Redesigning a small helical binder for a DinB-like protein

The surface to be covered is a greasy one. On this DinB-like domain-containing protein from an Acidobacteriota bacterium, aromatic and leucine side chains line a helix, a flexible loop runs along one side, and polar and charged groups sit at the edge. The binder is a 70-residue minibinder that lays two helices across this surface.

Target sequence: MDERITDLTQVAVDARATFGGLTSEQLNWKPAEKSWSVAQCFDHLITTHSLYFPVFDRLAKRTSPSPWEKYSPLSGFFGRFLIKNLDPKNLKKMKTTSKAQPSASEIGDDIIERFCEHQDQLVEALRRLPDAKNTIITSPLLGVVTYSLDDTLTILSVHCRRHFDQAKRVMDVEQPFQAVHAPTA

Starting binder sequence: GFTKRERRILKMTLIEVKEQLESQGVNVSDFIDEDDIDIYENVDDDDDDMDDDQVKSLLKLLGILFNLLF

Backbone model:
Amino acid sequence: MDERITDLTQVAVDARATFGGLTSEQLNWKPAEKSWSVAQCFDHLITTHSLYFPVFDRLAKRTSPSPWEKYSPLSGFFGRFLIKNLDPKNLKKMKTTSKAQPSASEIGDDIIERFCEHQDQLVEALRRLPDAKNTIITSPLLGVVTYSLDDTLTILSVHCRRHFDQAKRVMDVEQPFQAVHAPTA
Amino acid sequence: GFTKRERRILKMTLIEVKEQLESQGVNVSDFIDEDDIDIYENVDDDDDDMDDDQVKSLLKLLGILFNLLF
């Protein structure tokens, strides 16, 4: 089984273990007005990754590629550039503007279970795809940008871990007794 | 470098990136020189390939947009 698909399953297991016991207040707590809560991190992942389901459905049905996908010479570049920008080590000081946020300030207390269900659906959709990792897709988030299905697996996996790590940092700030046990320098 | 065909696709990419950033409320002139991105006027002009400074500005904007979307 592809390691990226395994990681998409594992991040759901980790999310339930780490955040599954949080109350609605804890899930929706924000360290600052323009920062994300734990719940918002997972809502964002569901929202953005759900946009890929129609793309994966077309690939599973073997729908012909669009002319844009067939003739775009920059798919390798776009994939590598996006993956580089998602790298957790690439934390630019540029804080995301408050306008690029998930929606509602109050998210239901079932968000972690919804994320786990979403990850099951995502893995199932990926399992149905033909073994055609060089297949080029158009990004459902950036309509002019294309990248390979192979890079897509990396993007989804790394993106999940990026926001899992973000959610973990939020929870650690909210629970100061747990933060006291963090490793000392 | 990029080939002529690749630079034409980068020009189309810049148009989309600017539009997407503006829809998110980002003023692109806050991050790059507007002279680097003022290429909308003639999309069918084969001599309007982006120069290296315009490509760098596009990549900066693309990185900003990726951080907003992801």
């Amino acid at each position: 089984m592809d390691e990226r698909i395994t990681d998409l399953t594992q991040v759901a297991v980790d999310a339930r273990a780490t955040f599954g016991g949080l109350t609605s207040e804890q899930l929706n707590w924000k360290p600052a007005e323009k920062s994300w809560s734990v719940a918002q991190c997972f809502d964002h992942l569901i929202t953005t990754h759900s946009l890929y389901f129609p793309v994966f459905d077309r690939l599973a049905k073997r729908t012909s590629p669009s002319p844009w996908e067939k003739y775009s010479p920059l798919s390798g570049f776009f994939g590598r550039f996006l993956i580089k920008n998602l790298d957790p080590k690439n934390l630019k000081k540029m804080k995301t503007t408050s306008k690029a946020q998930p929606s509602a300030s109050e998210i239901g207390d079932d968000i972690i279970e919804r994320f786990c269900e979403h990850q099951d659906q995502l893995v199932e959709a990926l399992r149905r795809l033909p073994d055609a990792k060089n297949t080029i897709i158009t990004s459902p988030l950036l309509g002019v940008v294309t990248y390979s299905l192979d890079d897509t697996l990396t993007i989804l996996s790394v993106h999940c871990r990026r926001h899992f790590d973000q959610a973990k940092r939020v929870m650690d700030v909210e629970q100061p007794f747990q933060a006291v046990h963090a490793p000392t320098a | 470098g990029f080939t002529k065909r690749e630079r034409r696709i980068l020009k189309m990419t810049l148009i989309e990136v600017k539009e997407q950033l503006e829809s998110q409320g980002v003023n692109v002139s806050d991050f790059i020189d507007e002279d680097d991105i003022d290429i909308y006027e003639n999309v069918d002009d084969d001599d309007d390939d982006m120069d290296d400074d315009q490509v760098k500005s596009l990549l900066k904007l693309l990185g900003i947009l990726f951080n907003l979307l992801f």

At the start, the binder's first helix leans on the target's Trp68, Pro73, Leu74, Phe78 and Val144. Its last helix covers Phe77, Phe81 and Leu142, and its C-terminal residue reaches His44, His159 and His163. The structures are computed, and so is every effect described here, each judged by how a structure prediction model scores the interface; nothing has been measured.

What happens with p.Glu16Trp/p.Ile64Asn? Glu16, on the first helix, packs on the target's Val144, and Ile64, on the last, packs on Met94. The pair is predicted to be harmless, with no real gain, so the running best stays as it was. Trp16 spreads over Leu142, Gly143 and Val144 and bonds to the backbone of Leu142, while Asn64 loses its steady contact. Perhaps the gain and the loss offset each other.

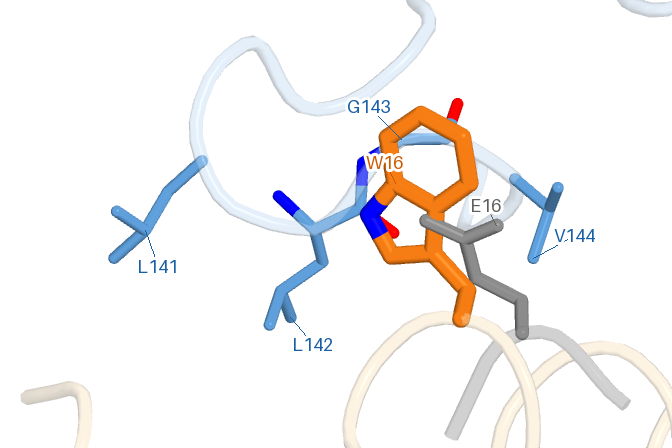
p.Glu16Trp, with the old side chain in gray, the new one in orange and the target's Leu141, Leu142, Gly143 and Val144 in blue. Each close-up shows one of several predicted models, with close polar atoms joined by dashes; the description keeps to bonds found in a majority of the models.

Can the first helix carry more bulk, as in p.Leu10Phe/p.Thr13Ile? Leu10 packs on the target's Leu74, and Thr13 on Phe78 and Val144. This mutant also scores about level with the running best, which is kept. Phe10 adds Phe77 and Phe78, and Ile13 adds Val145. The larger greasy side chains evidently fit, but the extra contact brings no predicted benefit.

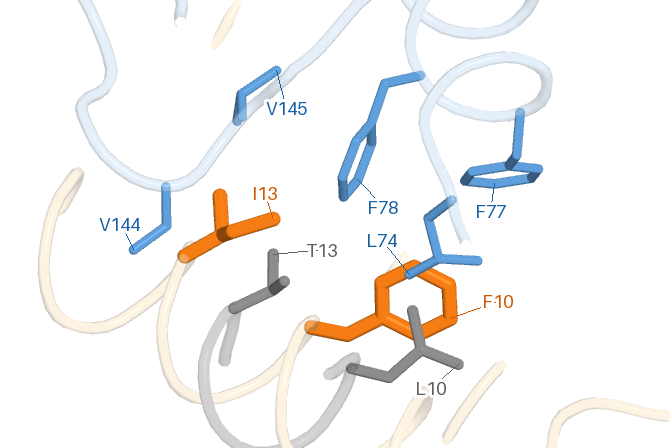
p.Leu10Phe and p.Thr13Ile beside the target's Leu74, Phe77, Phe78, Val144 and Val145.

How does p.Phe2Tyr/p.Gln24Met/p.Leu62Ala fare? Phe2 packs on the target's Leu74 and Phe77, Gln24 only grazes Lys99, and Leu62 sits against Phe78 and Phe81. The mutant is predicted to bind far more weakly and is dropped. The model no longer places the binder with confidence, so there are no new contacts to read. Alanine is much smaller than leucine, and a hole beside the two phenylalanines may contribute.

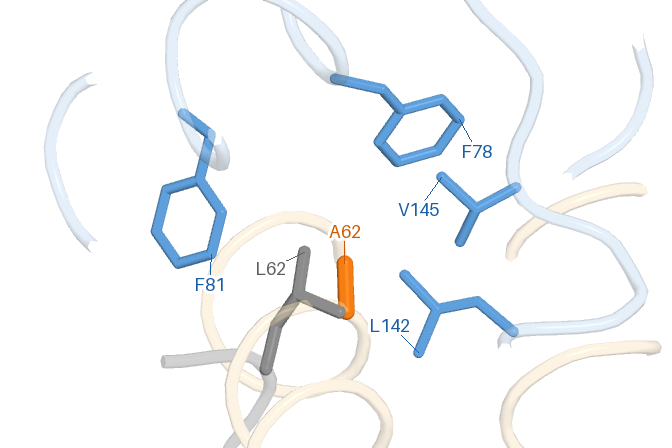
p.Leu62Ala near the target's Phe78, Phe81, Leu142 and Val145.

What about p.Glu6Gly/p.Thr13Met/p.Phe66Asn? Glu6 lies along the target's Pro73 and Leu74, Thr13 touches Phe78 and Val144, and Phe66 fills the space between Phe81, Leu82 and Leu142. Predicted affinity falls steeply, again without a trustworthy pose, and the running best is unchanged. Swapping a large aromatic ring for a small polar group in greasy surroundings is a likely contributor, though the three edits cannot be separated.

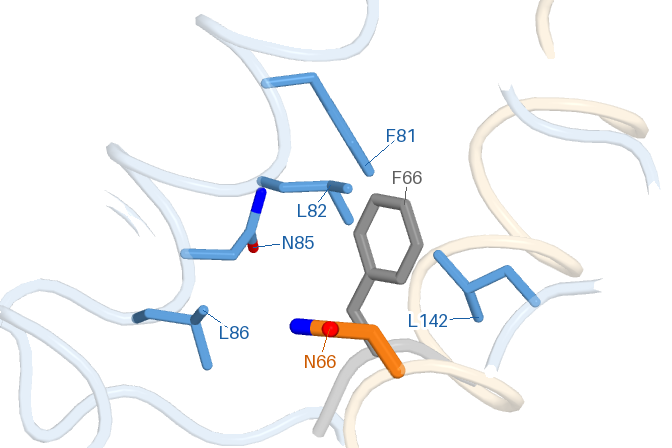
p.Phe66Asn among the target's Phe81, Leu82, Asn85, Leu86 and Leu142.

Would a ring at both sites do, as in p.Glu16Phe/p.Phe66His? Glu16 still starts from Val144, and Phe66 from Phe81, Leu82 and Leu142. The mutant underperforms in silico and is not carried forward. Phe16 gains Leu142 and Gly143, whereas His66 turns to Leu82, Leu86 and a hydrogen bond with Asn85, giving up Phe81 and Leu142. Histidine is more polar than phenylalanine, which may suit this greasy site less well.

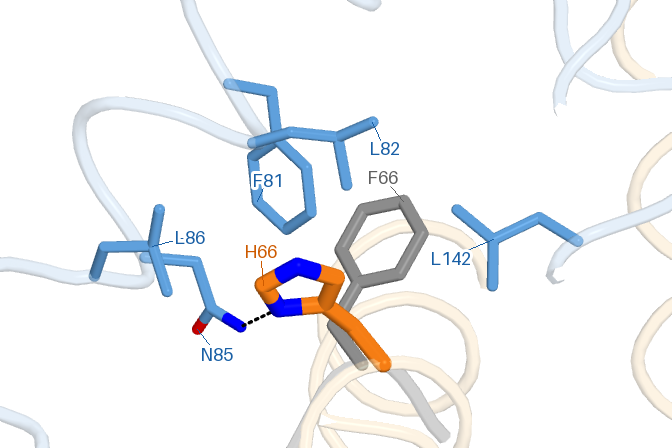
p.Phe66His with the target's Phe81, Leu82, Asn85, Leu86 and Leu142.

And p.Glu6Asp/p.Leu10Phe/p.Leu69Asp? Glu6 and Leu10 both pack on the target's Leu74, Glu6 also on Pro73, while Leu69 lies loosely near His44, Thr48, Leu141 and Leu142. This combination is predicted to be severely harmful, with no reliable placement, and the earlier design stands. A negative charge at position 69, close to two leucines, is one plausible reason.

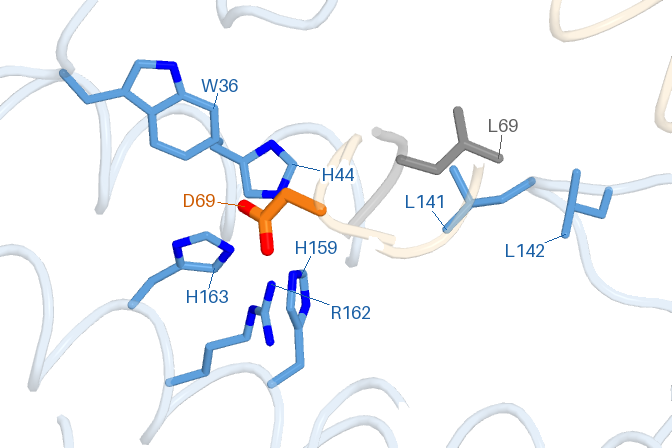
p.Leu69Asp, laid onto the earlier design's pose, near the target's Trp36, His44, Leu141, Leu142, His159, Arg162 and His163.

Does reversing a charge matter in p.Glu6Arg/p.Ile64Val? Glu6 rests on the target's Pro73 and Leu74, and Ile64 on Met94. The mutant is predicted to bind far worse, the pose is lost, and the running best remains. Valine is a mild change from isoleucine, so suspicion leans toward position 6, but the contacts there do not explain so large a drop.

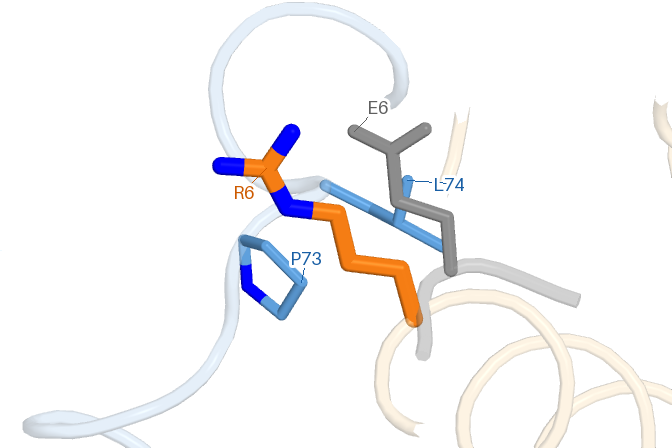
p.Glu6Arg beside the target's Pro73 and Leu74.

What does p.Arg5Gln/p.Thr13Ile/p.Leu59Arg do? Arg5's side chain bonds to the backbone of the target's Tyr71, Thr13 packs on Phe78 and Val144, and Leu59 on Phe77 and Phe81. Predicted affinity drops heavily, no dependable pose survives, and the edits are discarded. Placing a charged arginine where leucine met two phenylalanines may be costly.

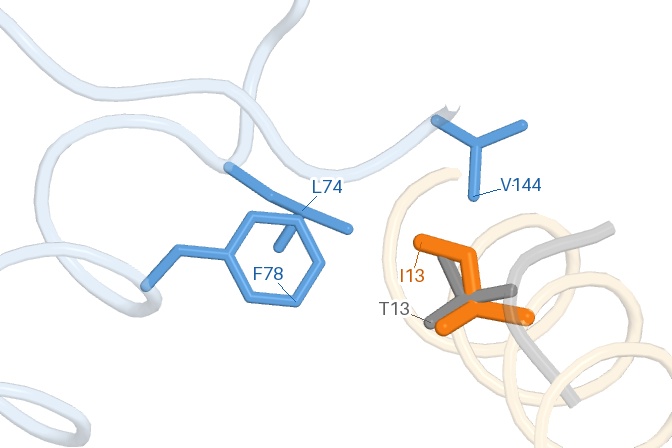
p.Thr13Ile with the target's Leu74, Phe78 and Val144.

Now p.Glu16Arg/p.Phe70Met: can the binder's last residue change? Phe70's backbone bonds to the target's His44, His159 and His163, and its ring packs on Leu82, Leu86, Leu141, Ile155 and His159. Glu16 touches Val144. The mutant outperforms the running best in silico and replaces it, so both edits are carried forward. Met70 keeps all three backbone bonds and packs on Leu86, Leu141, Leu142 and His159, while Arg16 still touches only Val144. Methionine is flexible and greasy, which may let it fit here, but the pair shares the credit.

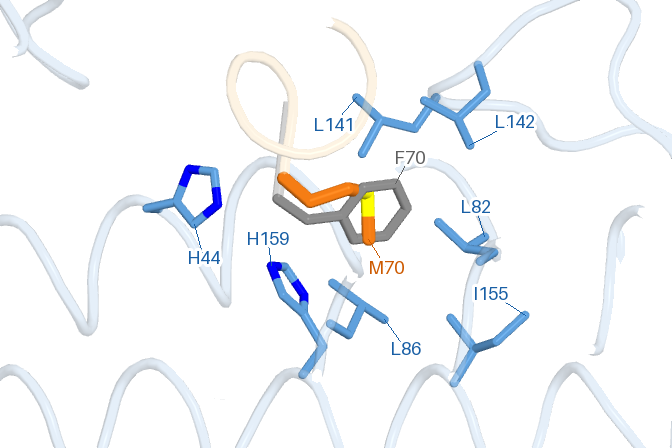
p.Phe70Met near the target's His44, Leu82, Leu86, Leu141, Leu142, Ile155 and His159.

On that new background, what of p.Ile9Tyr/p.Val26Phe/p.Asp30Lys? Ile9 packs on the target's Trp68, Pro73, Leu74 and Phe78, Val26 brushes Ala100, and Asp30 has no steady partner. The mutant is predicted to bind more weakly and is set aside. Phe26 settles on Ala100 and Lys30 still finds nothing, but Tyr9 keeps only Pro73. Tyrosine is larger and more polar than isoleucine, and may not fit the same greasy spot.

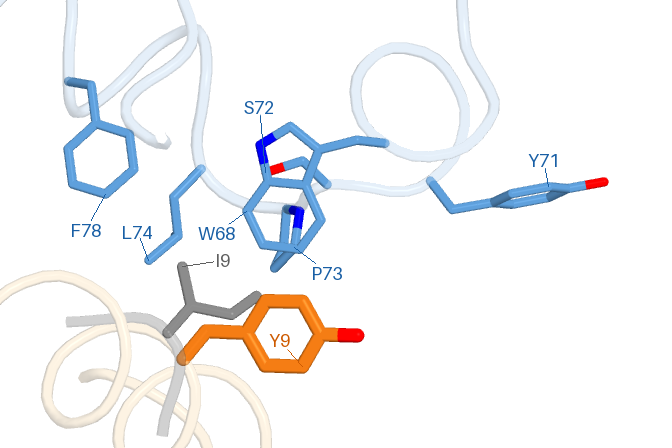
p.Ile9Tyr among the target's Trp68, Tyr71, Ser72, Pro73, Leu74 and Phe78.

How about p.Phe2Thr/p.Arg16Trp/p.Phe66Tyr? Phe2 covers the target's Leu74 and Phe77, Arg16 packs on Val144, and Phe66 on Phe81, Leu82, Leu142 and Val145. The result is predicted to be strongly harmful, with the pose uncertain, and the running best holds. Threonine is smaller and less greasy than phenylalanine, so lost cover at position 2 may play a part.

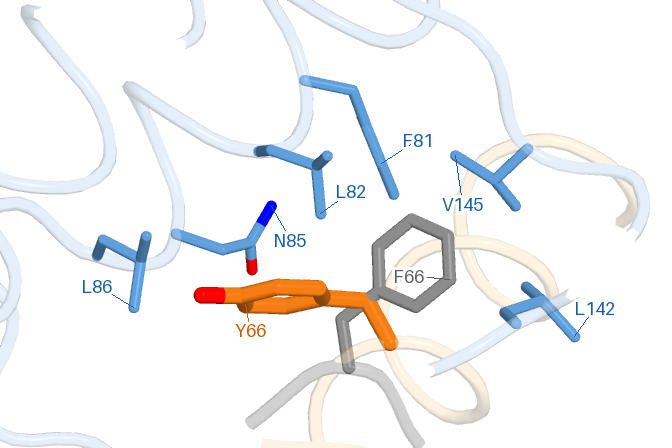
p.Phe66Tyr with the target's Phe81, Leu82, Asn85, Leu86, Leu142 and Val145.

Is p.Arg16Glu/p.Phe31Leu, which restores the original glutamate, any different? Arg16 touches the target's Val144, and Phe31, in a loop, merely skims Ser98 and Lys99. Predicted affinity rises, and both edits join the running best. Glu16 now packs on Leu142, Gly143 and Val144 and its side chain bonds to the backbone of Gly143 and Val144, while Leu31 packs on Ser98 and Lys99. Glutamate's polar end can satisfy exposed backbone, a likely help, though leucine may contribute too.

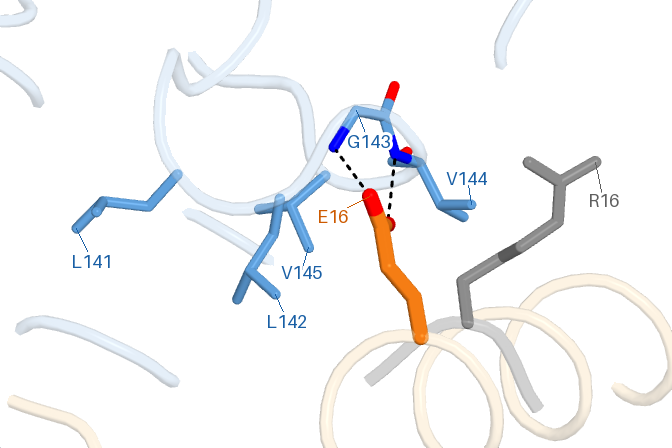
p.Arg16Glu beside the target's Leu141, Leu142, Gly143, Val144 and Val145.

What follows from p.Arg5Pro/p.Leu31Tyr/p.Leu62Val? Arg5 bonds to the backbone of the target's Tyr71 and packs on Pro73, Leu31 packs on Ser98 and Lys99, and Leu62 on Phe81. The mutant is predicted to bind much worse and goes no further. The whole binder shifts: Pro5 has no steady contact, Tyr31 only skims Thr96, and Val62 moves to Val145. Proline cannot replace arginine's side-chain hydrogen bond, which may be part of the loss.

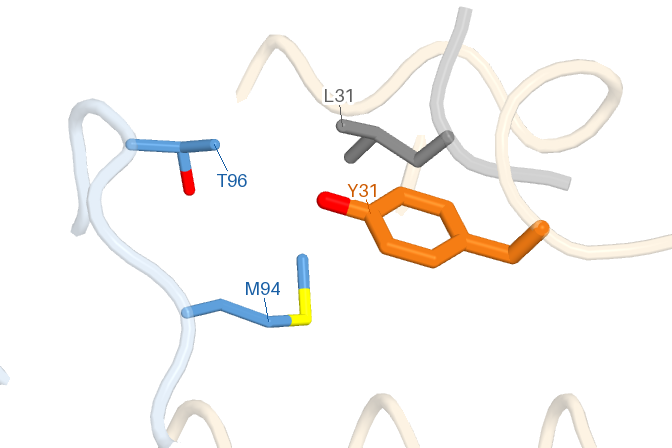
p.Leu31Tyr near the target's Met94 and Thr96, with the old binder laid onto the new pose.

Can the last helix take p.Gly63Arg/p.Asn67Asp/p.Leu69Gln? Gly63 lies near the target's Phe81 and Asn85, Asn67 bonds to Asn85 and Arg162, and Leu69 packs on Leu142. In silico, the mutant underperforms by a wide margin and is rejected. Arg63 packs on Phe81 and Asn85 and bonds to Asn85, and Gln69 bonds to the backbone of Leu141, but Asp67 loses every steady contact as the binder shifts. Charge alone would favor aspartate near Arg162, so the contacts leave this loss partly unexplained.

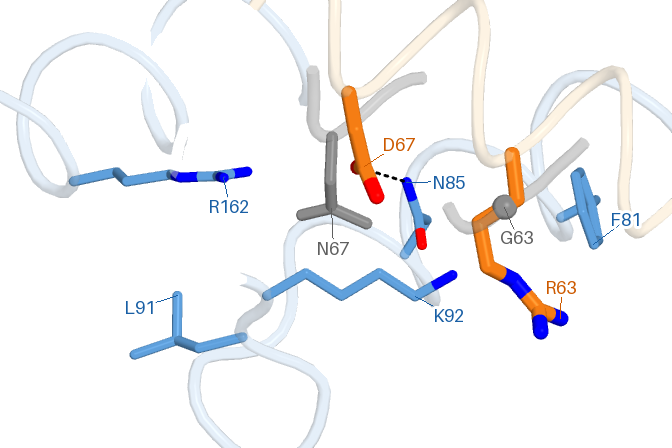
p.Asn67Asp and p.Gly63Arg with the target's Phe81, Asn85, Leu91, Lys92 and Arg162.

And p.Asp30Glu/p.Asp44Ser/p.Asn67Arg? Asp30 and Asp44 have no steady partners, while Asn67 bonds to the target's Asn85 and Arg162. This mutant is predicted to be helpful and becomes the running best with all three edits. Glu30 forms a salt bridge with Lys34, Arg67 bonds to Asn85 and packs on Asn85, Lys92 and Arg162, and Ser44 still touches nothing. The longer side chains at 30 and 67 probably reach partners their predecessors could not.

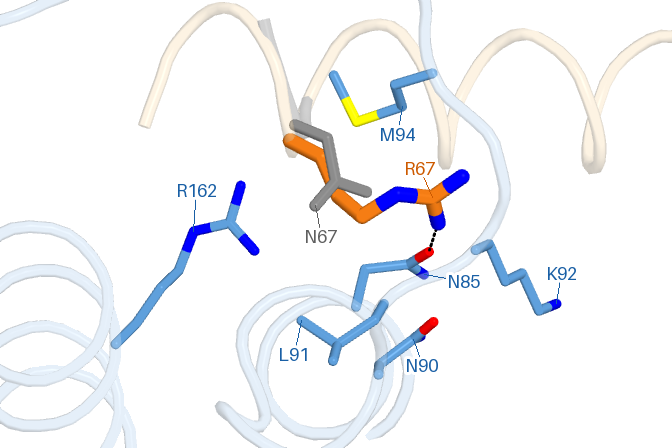
p.Asn67Arg among the target's Asn85, Asn90, Leu91, Lys92, Met94 and Arg162.

Finally, p.Phe2Tyr/p.Glu16Thr/p.Leu68His? Phe2 packs on the target's Leu74 and Phe77, Glu16 holds the loop from Leu142 to Val144, and Leu68 packs on Met94. The mutant is predicted to bind far more weakly and is not kept. Tyr2 loses Phe77, and Thr16 only grazes Leu142 and Val144, although His68 keeps Met94 and adds a bond to the backbone of Lys95. Threonine is probably too short to do glutamate's work.

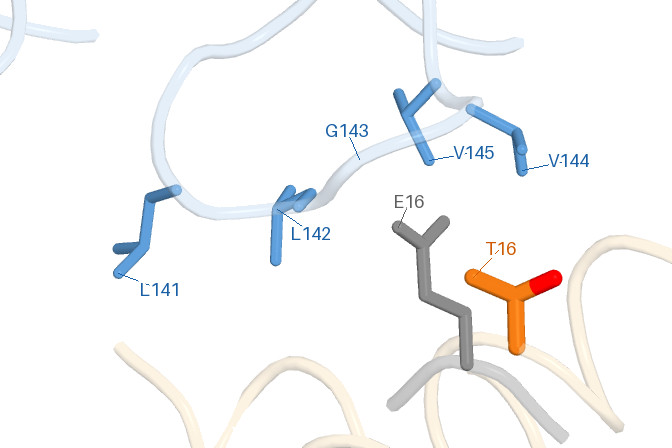
p.Glu16Thr with the target's Leu141, Leu142, Gly143, Val144 and Val145.

The overall best is therefore the design carrying p.Asp30Glu/p.Phe31Leu/p.Asp44Ser/p.Asn67Arg/p.Phe70Met relative to the start, with Glu16 back in place. It is predicted to bind far better than the starting binder.

Final binder sequence: GFTKRERRILKMTLIEVKEQLESQGVNVSELIDEDDIDIYENVSDDDDDMDDDQVKSLLKLLGILFRLLM

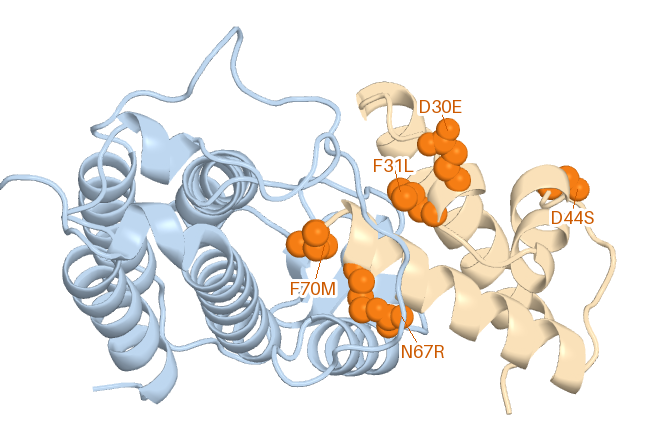
The whole final complex, with the target in pale blue, the binder in pale orange and the side chains that differ from the start as orange spheres.

So what does this target want? The predictions favor greasy side chains at binder positions 2, 9, 59, 62 and 66, facing the target's Trp68, Leu74 and its phenylalanines. Every polar or smaller replacement tried there came with a loss, though always alongside other edits. Positions 10 and 13 tolerate more bulk in one pairing, without gain. Position 16 favors a side chain that can bond to the loop backbone at Gly143 and Val144; glutamate does this in the best design, while threonine falls short. At the edge, a long arginine at 67 and a glutamate at 30 are favored, facing Asn85 and Lys34. At the C-terminus, methionine serves well while the backbone holds the three histidines. What to avoid, with the doubt that shared edits leave, is charge at 59 or 69, polar groups at 66, and changes to Glu6, each of which accompanied a large predicted loss.